The target is a DUF6706 family protein from Sphingobacterium.

Target sequence: MIIREALKAKVSIPAKQNTIDLILTENGLVPENEYNPADETARRNMDLSQAGLILWICTNPKSVKELDYQITQQDITDLLNLRAGILRRWGVNDEFADEGPTIEIISELW
Starting binder, a nanobody numbered straight along the chain: EVQLVESGGGLVQAGGSLRLSCVASGITFSLNNMAWYRQPPGNERDWVATIYVSFPGYADSVKGRFTVSRDNAKNTLYLQMNSLEPEDTATYYCWDDFNYIWGQGTLVTVSS

A model of the two together, with the target as the first chain:
Amino acid sequence: MIIREALKAKVSIPAKQNTIDLILTENGLVPENEYNPADETARRNMDLSQAGLILWICTNPKSVKELDYQITQQDITDLLNLRAGILRRWGVNDEFADEGPTIEIISELW
Amino acid sequence: EVQLVESGGGLVQAGGSLRLSCVASGITFSLNNMAWYRQPPGNERDWVATIYVSFPGYADSVKGRFTVSRDNAKNTLYLQMNSLEPEDTATYYCWDDFNYIWGQGTLVTVSS
């Protein structure tokens, strides 16, 4: 399975291919390459791509609504909690890593 | 630690139906994203379906025939398989994508 298809299989919320490819590239992955989950670096970069795609989905309500997709406040909470768990696994921190404050700020966009 | 136990596999005629279950122990499903994979005899493991938070996703080969669902109160993931075809013959595995844990698998055999 190529890396682009692996990310789409992991995150079952639709996004445009350009968005998926940009997020993968930002995380050091080549979308057309074969995904090797036995490679820890590939797994880390795929996990961080998943986290990036979660954040993009949650912070772009207009783009998500254009795809005719409904995301509830509870979904936002659960998605951002999942993202925070992924980031903690790899010891990664960003300005959106804190669950509670991040959930409140982002939920206001919806 | 998380353990995954699949059940519900067996022999079924083409056109038939089966429901697979995957019972998780250790931590609640509310923190996990879960998937079904299958490994046909002599082949690599293929993605079948994902439930991501509340959002199901399917491989093209199973769309409209398979339905993934979850019961958080029972810590159980389900795969409803309808209109089964011989090419659906495989060992079906539950996958916890957050914890990187496979179940032991349940064999589904679809006869012509």
């Amino acid at each position: 399975m190529i890396i682009r298809e692996a990310l789409k299989a992991k995150v079952s919320i639709p996004a445009k291919q350009n968005t998926i490819d940009l997020i993968l590239t930002e995380n050091g992955l080549v979308p057309e390459n074969e995904y090797n989950p036995a490679d820890e670096t590939a797994r880390r970069n795929m996990d961080l791509s998943q986290a990036g795609l979660i954040l993009w989905i949650c912070t772009n309500p207009k783009s998500v609504k254009e795809l005719d997709y409904q995301i509830t406040q509870q979904d936002i909470t659960d998605l951002l909690n999942l993202r925070a768990g992924i980031l903690r696994r790899w010891g990664v921190n960003d300005e959106f890593a804190d669950e509670g404050p991040t959930i409140e700020i982002i939920s206001e966009l919806w | 630690e998380v353990q995954l136990v699949e059940s519900g596999g067996g022999l079924v005629q083409a056109g038939g139906s089966l429901r697979l279950s995957c019972v998780a122990s250790g931590i609640t499903f509310s923190l996990n994203n879960m998937a079904w994979y299958r490994q046909p005899p002599g082949n690599e493991r293929d993605w079948v379906a994902t439930i991501y938070v509340s959002f199901p996703g399917y491989a093209d080969s199973v769309k409209g025939r398979f339905t993934v669902s979850r019961d958080n109160a029972k810590n159980t993931l389900y795969l409803q398989m309808n209109s089964l075809e011989p090419e659906d013959t495989a060992t079906y595995y539950c996958w916890d994508d957050f914890n990187y844990i496979w179940g032991q698998g349940t064999l589904v055999t679809v006869s012509s």

Everything said about binding here is inferred by computation; none of it was observed in an experiment.

The first candidate carried N33K/S54G/Y100N. What this triple swap was predicted to do to binding, relative to the parent sequence, was reduce it, by a large margin. In the parent, N33 (CDR1) hydrogen-bonded to target Q50 and touched L82, S54 (CDR2) hydrogen-bonded to D75, and Y100 (CDR3) lay against R43 and hydrogen-bonded to D47. The variant had no reliable modelled placement, so its new contacts can't be read. Glycine has no side chain to replace the S54 bond, but the three swaps can't be separated. The parent stayed.

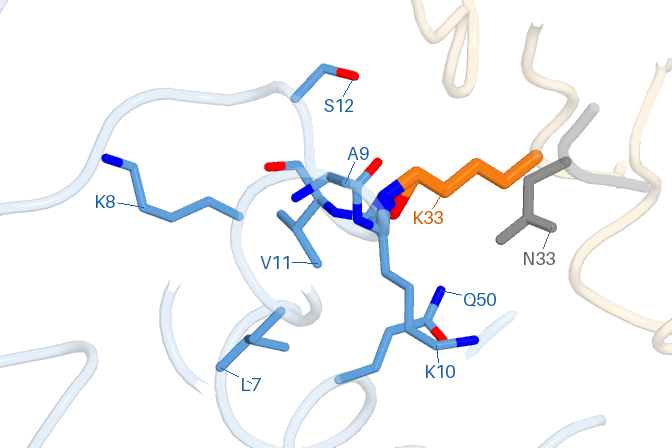
Close-up of N33K, with the old side chain gray, the new one orange and target residues including K8, K10 and Q50 in blue. Only one of the repeated predictions is pictured each time, with dashes for its possible hydrogen bonds; some don't hold up in repeat predictions, and the text doesn't count them.

Next came N33G/F55W, still on the starting sequence. Predicted binding was worse than the parent's. G33 lost the contacts with Q50 and L82, as expected with no side chain. In CDR2, F55 had touched I13, Y69, I71 and D75 while its backbone hydrogen-bonded to S12. W55 kept those four neighbors and added L79, but swapped the S12 bond for one from its side chain to the backbone of Q70. Either change could be behind the drop, and the parent was kept.

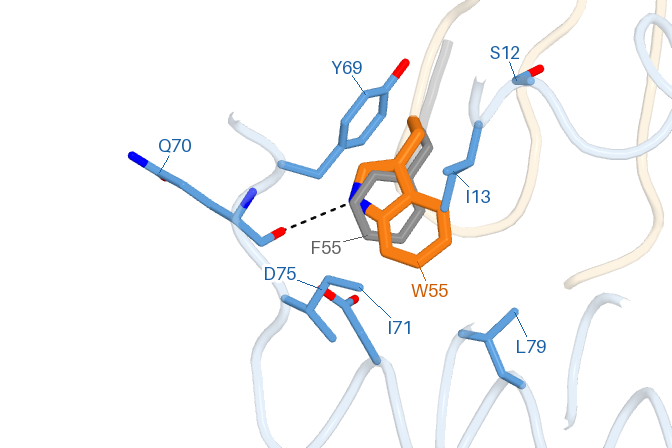
Close-up of F55W beside target residues S12, I13, Y69, Q70, I71, D75 and L79.

F55V was then tried alone. The swap seemed to hurt predicted binding. V55 kept its backbone bond to S12 and its contacts with I13 and Y69, but lost I71 and D75. Valine is much smaller than phenylalanine, so the likely reason is that it covered less of this mostly greasy patch. F55 stayed in the parent.

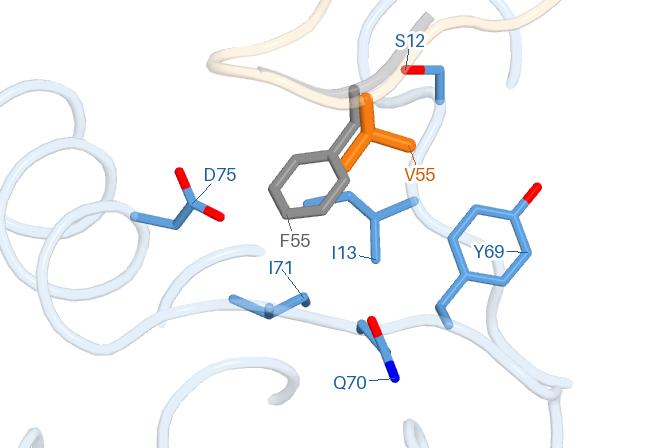
Close-up of F55V beside target residues S12, I13, Y69, Q70, I71 and D75.

T50V/S54W/D97M followed. For this binder, the combination was predicted to hinder binding badly. T50 (CDR2) had hydrogen-bonded to the backbone of A9, S54 to D75, and D97 (CDR3) had formed a salt bridge with K10. Valine can't make a side-chain hydrogen bond and methionine carries no charge, so two of those interactions could not survive as they were. Again there was no dependable pose, and no way to divide the blame. The parent was unchanged.

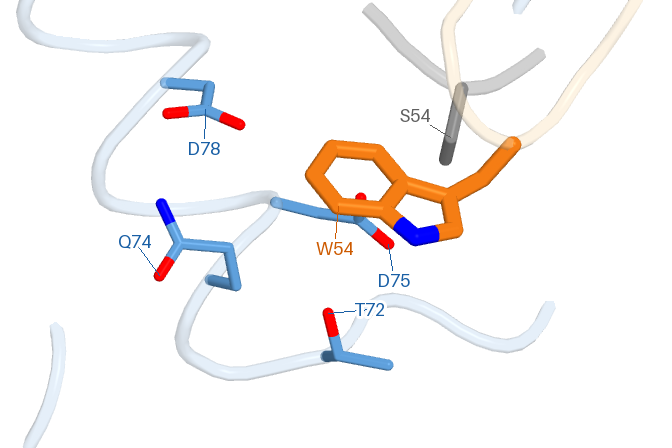
Close-up of S54W, laid onto the earlier design's pose, near target residues T72, Q74, D75 and D78.

The next candidate was S54Y/D97G/Y100F. What it was predicted to do to binding was, once more, reduce it heavily. Glycine at 97 removed the negative charge that had faced K10, and phenylalanine at 100 kept the ring but lost the hydroxyl, and with it the means to hydrogen-bond to D47. Y54 put a bulky ring where a small serine had bonded to D75. The model didn't settle on a trustworthy placement, so which loss mattered most is unknown. Nothing was carried forward.

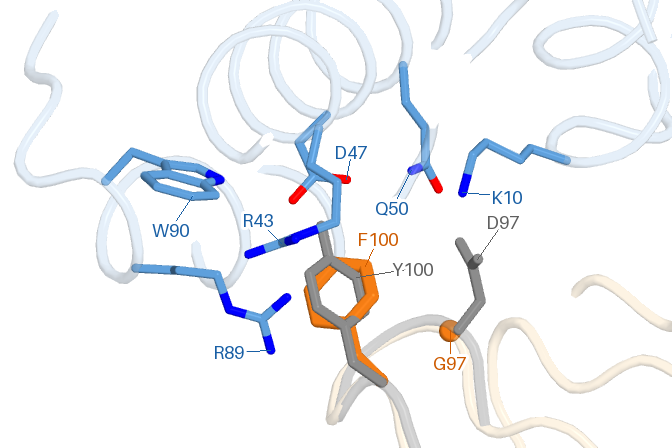
Close-up of Y100F and D97G, laid onto the earlier design's pose, near target residues K10, R43, D47, Q50, R89 and W90.

D97E/Y100I was also built on the starting sequence. Predicted binding came out far worse than the parent's. E97 kept the negative charge opposite K10, while I100 gave up both the aromatic ring near R43 and the hydroxyl that had bonded to D47. It's tempting to blame the isoleucine, but this pair can't prove it, and the pose was too uncertain to read. The parent held.

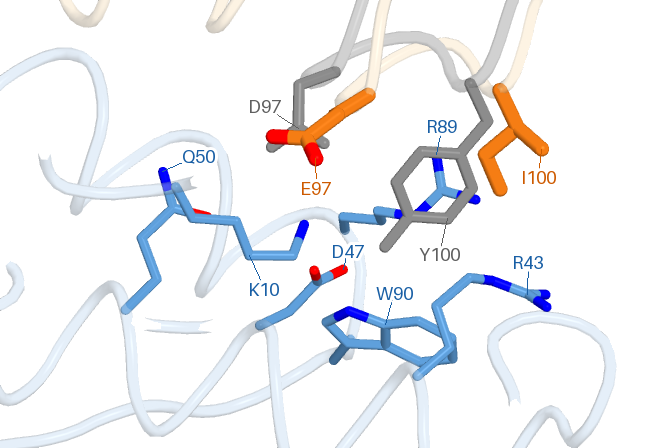
Close-up of Y100I and D97E near target residues K10, R43, D47, Q50, R89 and W90.

Then came V53P/P56Q/F98M. The trio seemed to hurt predicted binding severely. V53 (CDR2) had touched D75, D78 and L79, and P56 had only slight contact with S12. F98 (CDR3) had sat against L82, G85 and I86, with its backbone hydrogen-bonded to R89. Proline restricts the backbone, which may have disturbed the CDR2 loop, but methionine at 98 also changed a substantial contact. With no reliable placement, that stays open, and the parent remained as it was.

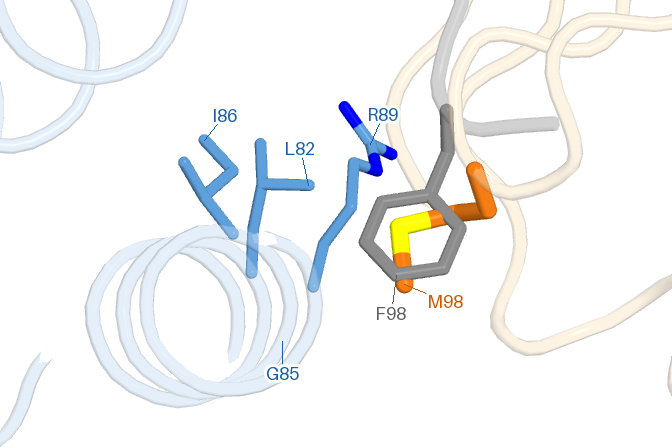
Close-up of F98M near target residues L82, G85, I86 and R89.

D97E was next tested by itself. For this binder, the swap was predicted to hinder binding, plainly though not drastically. E97 kept the salt bridge with K10 and even gained side-chain contact with it, so the listed contacts don't explain the loss. Glutamate is one carbon longer than aspartate, and perhaps the extra length fitted less well. D97 stayed.

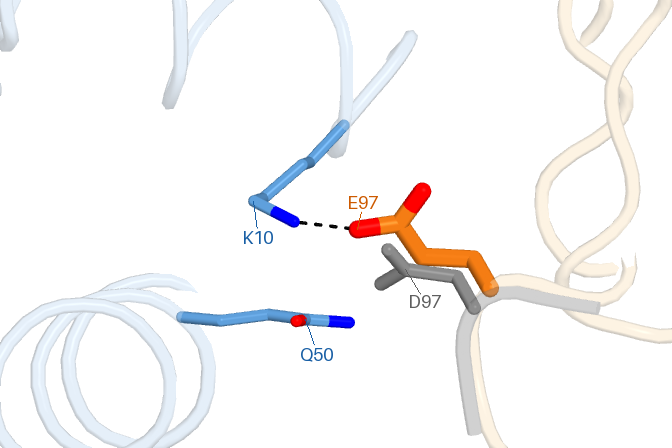
Close-up of D97E near target residues K10 and Q50.

Y52Q/F55L changed two CDR2 positions. What the pair was predicted to do to binding, relative to the parent sequence, was improve it. Y52 had touched K10, V11, Q50, I54, L79 and L82 and hydrogen-bonded to Q50. Q52 kept only V11 and L79, but bonded to S12 through both its backbone and its side chain. L55 kept the backbone bond to S12 and contact with I13 and D75, and added L79. Elsewhere, P56's backbone bonded to Y69. Leucine remains greasy while being less bulky than phenylalanine, which may have suited the patch, though the gain belongs to the pair. Both swaps went into the new parent.

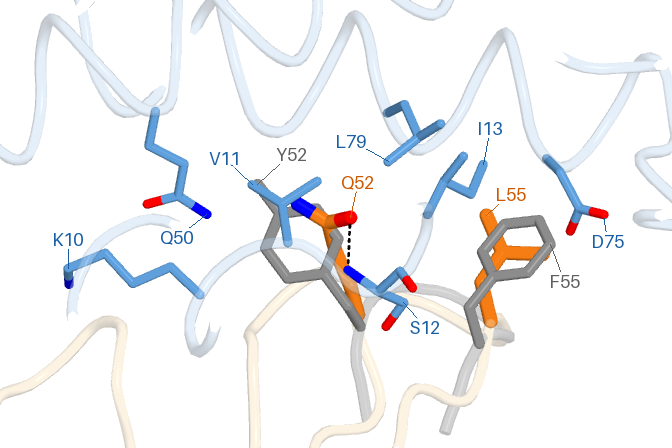
Close-up of Y52Q and F55L near target residues K10, V11, S12, I13, Q50, D75 and L79.

On that parent, L31R/L55E was tried. Predicted binding was far worse than the parent's. L31 (CDR1) had touched D78 and N81, and L55 had sat against I13, D75 and L79. Glutamate put a negative charge in a greasy spot that also holds the acidic D75, a plausible source of repulsion. L31R changed at the same time and the pose was unreliable, so this is only a suspicion. L31 and L55 stayed.

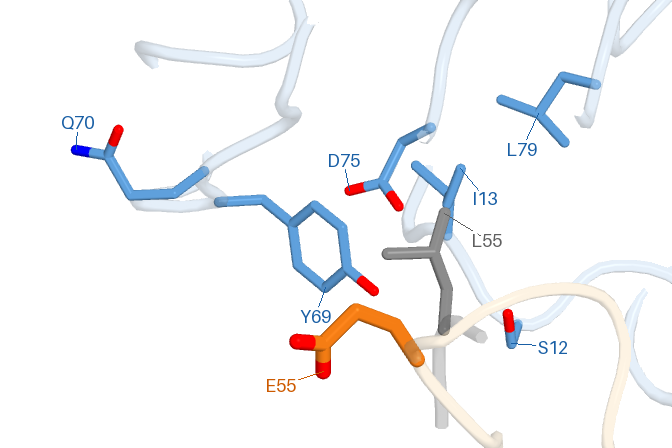
Close-up of L55E near target residues S12, I13, Y69, Q70, D75 and L79.

D97S/Y100A came next. The pair seemed to hurt predicted binding by a wide margin. Serine can't replace aspartate's charge opposite K10, and alanine has neither the ring that lay against R43 nor the hydroxyl that bonded to D47. Both anchors were cut together and no firm pose emerged, so their shares can't be split. The parent was retained.

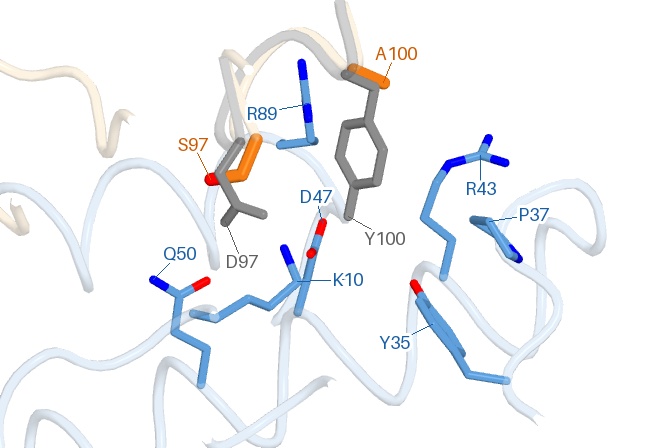
Close-up of Y100A and D97S near target residues K10, Y35, P37, R43, D47, Q50 and R89.

N33S was a single swap in CDR1. For this binder, it was predicted to help binding. In the parent, N33 had hydrogen-bonded to the backbone of K10; S33 lost that and made only slight contact with K10, Q50 and L82. The gains were next door: Q52 now hydrogen-bonded to Q50 and touched L82, though it gave up its bonds to S12, and T50 touched S12. Perhaps the smaller serine left room for that rearrangement. S33 joined the parent.

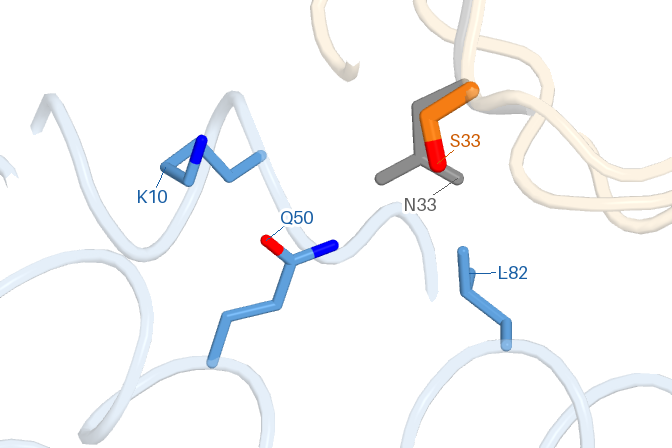
Close-up of N33S near target residues K10, Q50 and L82.

L31V/Q52L/V53I followed. What the triple swap was predicted to do to binding was improve it again. V31 did little, just as L31 had. L52 lost the Q50 bond and contact with L82, but touched V11, I54 and L79 and regained a backbone bond to S12. I53 kept V53's neighbors, D78, L79 and L82. D97 also gained a hydrogen bond to Q50, and Y100 reached R89. Greasier side chains suit V11, I54 and L79, a likely contributor, but no single swap can claim the gain. All three were carried forward.

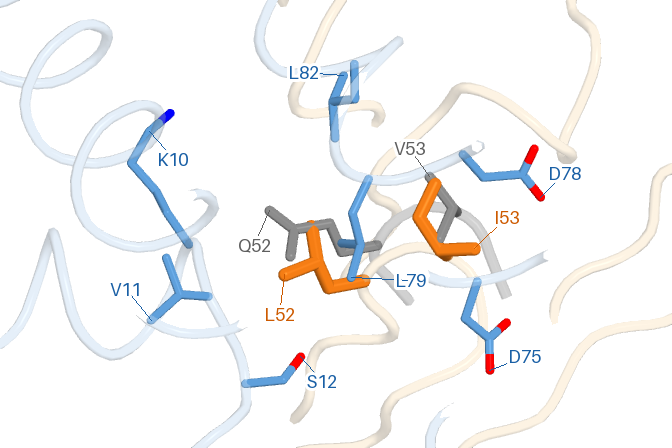
Close-up of Q52L and V53I near target residues K10, V11, S12, D75, D78, L79 and L82.

D97S was now tested alone. Predicted binding was worse than the parent's. D97 had paired with K10 and hydrogen-bonded to Q50; S97 made only slight contact with either. S33 picked up a bond to the backbone of K10, but the backbone bonds from T50 and L52 to S12 disappeared, as did Y100's contact with R89. The simplest reading is that uncharged serine couldn't replace the salt bridge. D97 stayed.

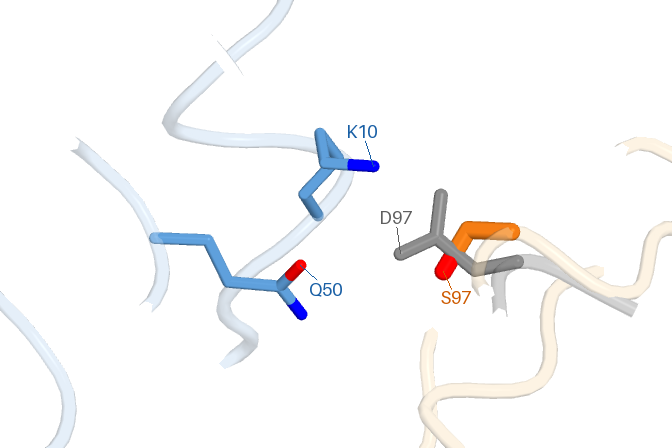
Close-up of D97S near target residues K10 and Q50.

L52N/D97T was next. The pair seemed to hurt predicted binding badly. N52 kept only light contact with its surroundings, losing the firm contacts with V11, I54 and L79 and the backbone bond to S12. T97 still touched K10 and bonded to it through its backbone, but the salt bridge was gone. A polar side chain among greasy neighbors and a lost charge are both reasonable suspects. The parent was unchanged.

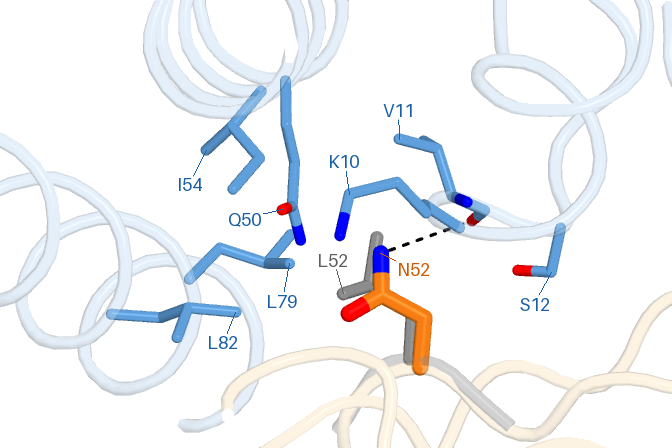
Close-up of L52N near target residues K10, V11, S12, Q50, I54, L79 and L82.

S30G was a single CDR1 swap. For this binder, it was predicted to be about neutral. Residue 30 made only slight contact with D78 before and after, so there was little to lose. The parent stayed as it was.

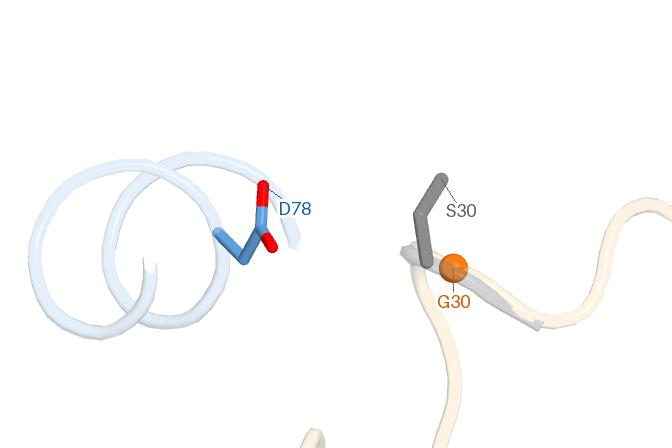
Close-up of S30G near target residue D78.

The best design overall was therefore the parent from L31V/Q52L/V53I, which differs from the start by L31V/N33S/Y52L/V53I/F55L and is predicted to bind far better.

Final sequence: EVQLVESGGGLVQAGGSLRLSCVASGITFSVNSMAWYRQPPGNERDWVATILISLPGYADSVKGRFTVSRDNAKNTLYLQMNSLEPEDTATYYCWDDFNYIWGQGTLVTVSS

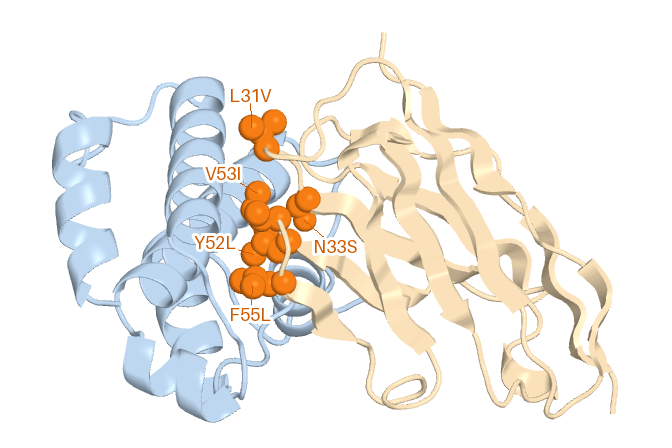
The whole final complex, with the target pale blue, the binder pale orange and the side chains that differ from the start shown as orange spheres.

So what does this target want? The predictions favor a greasy CDR2 set between charged and polar anchors in CDR3. At 55, leucine looks best: valine alone was worse, while tryptophan and glutamate failed only in company. At 52, leucine among V11, I54 and L79 is favored, with asparagine doubtful because D97T came with it. Isoleucine at 53 is compatible with the best design, but its own effect is unknown.

D97 is the best-supported anchor. It pairs with K10, and both single swaps there, to glutamate and to serine, were predicted to be worse, so negative charge alone isn't enough. Y100, bonded to D47 and R89 in the final model, is worth keeping, since every candidate that changed it did far worse, though always with other swaps. The same caution covers S54 facing D75, T50 bonded to A9, and F98 against L82, G85 and I86.

At 33, small serine is favored; lysine and glycine appeared only in losing combinations. Position 30 looks free to vary, at least to glycine. Above all, avoid giving up the charge at 97, and be wary of placing charge at 55 or disturbing several anchors at once.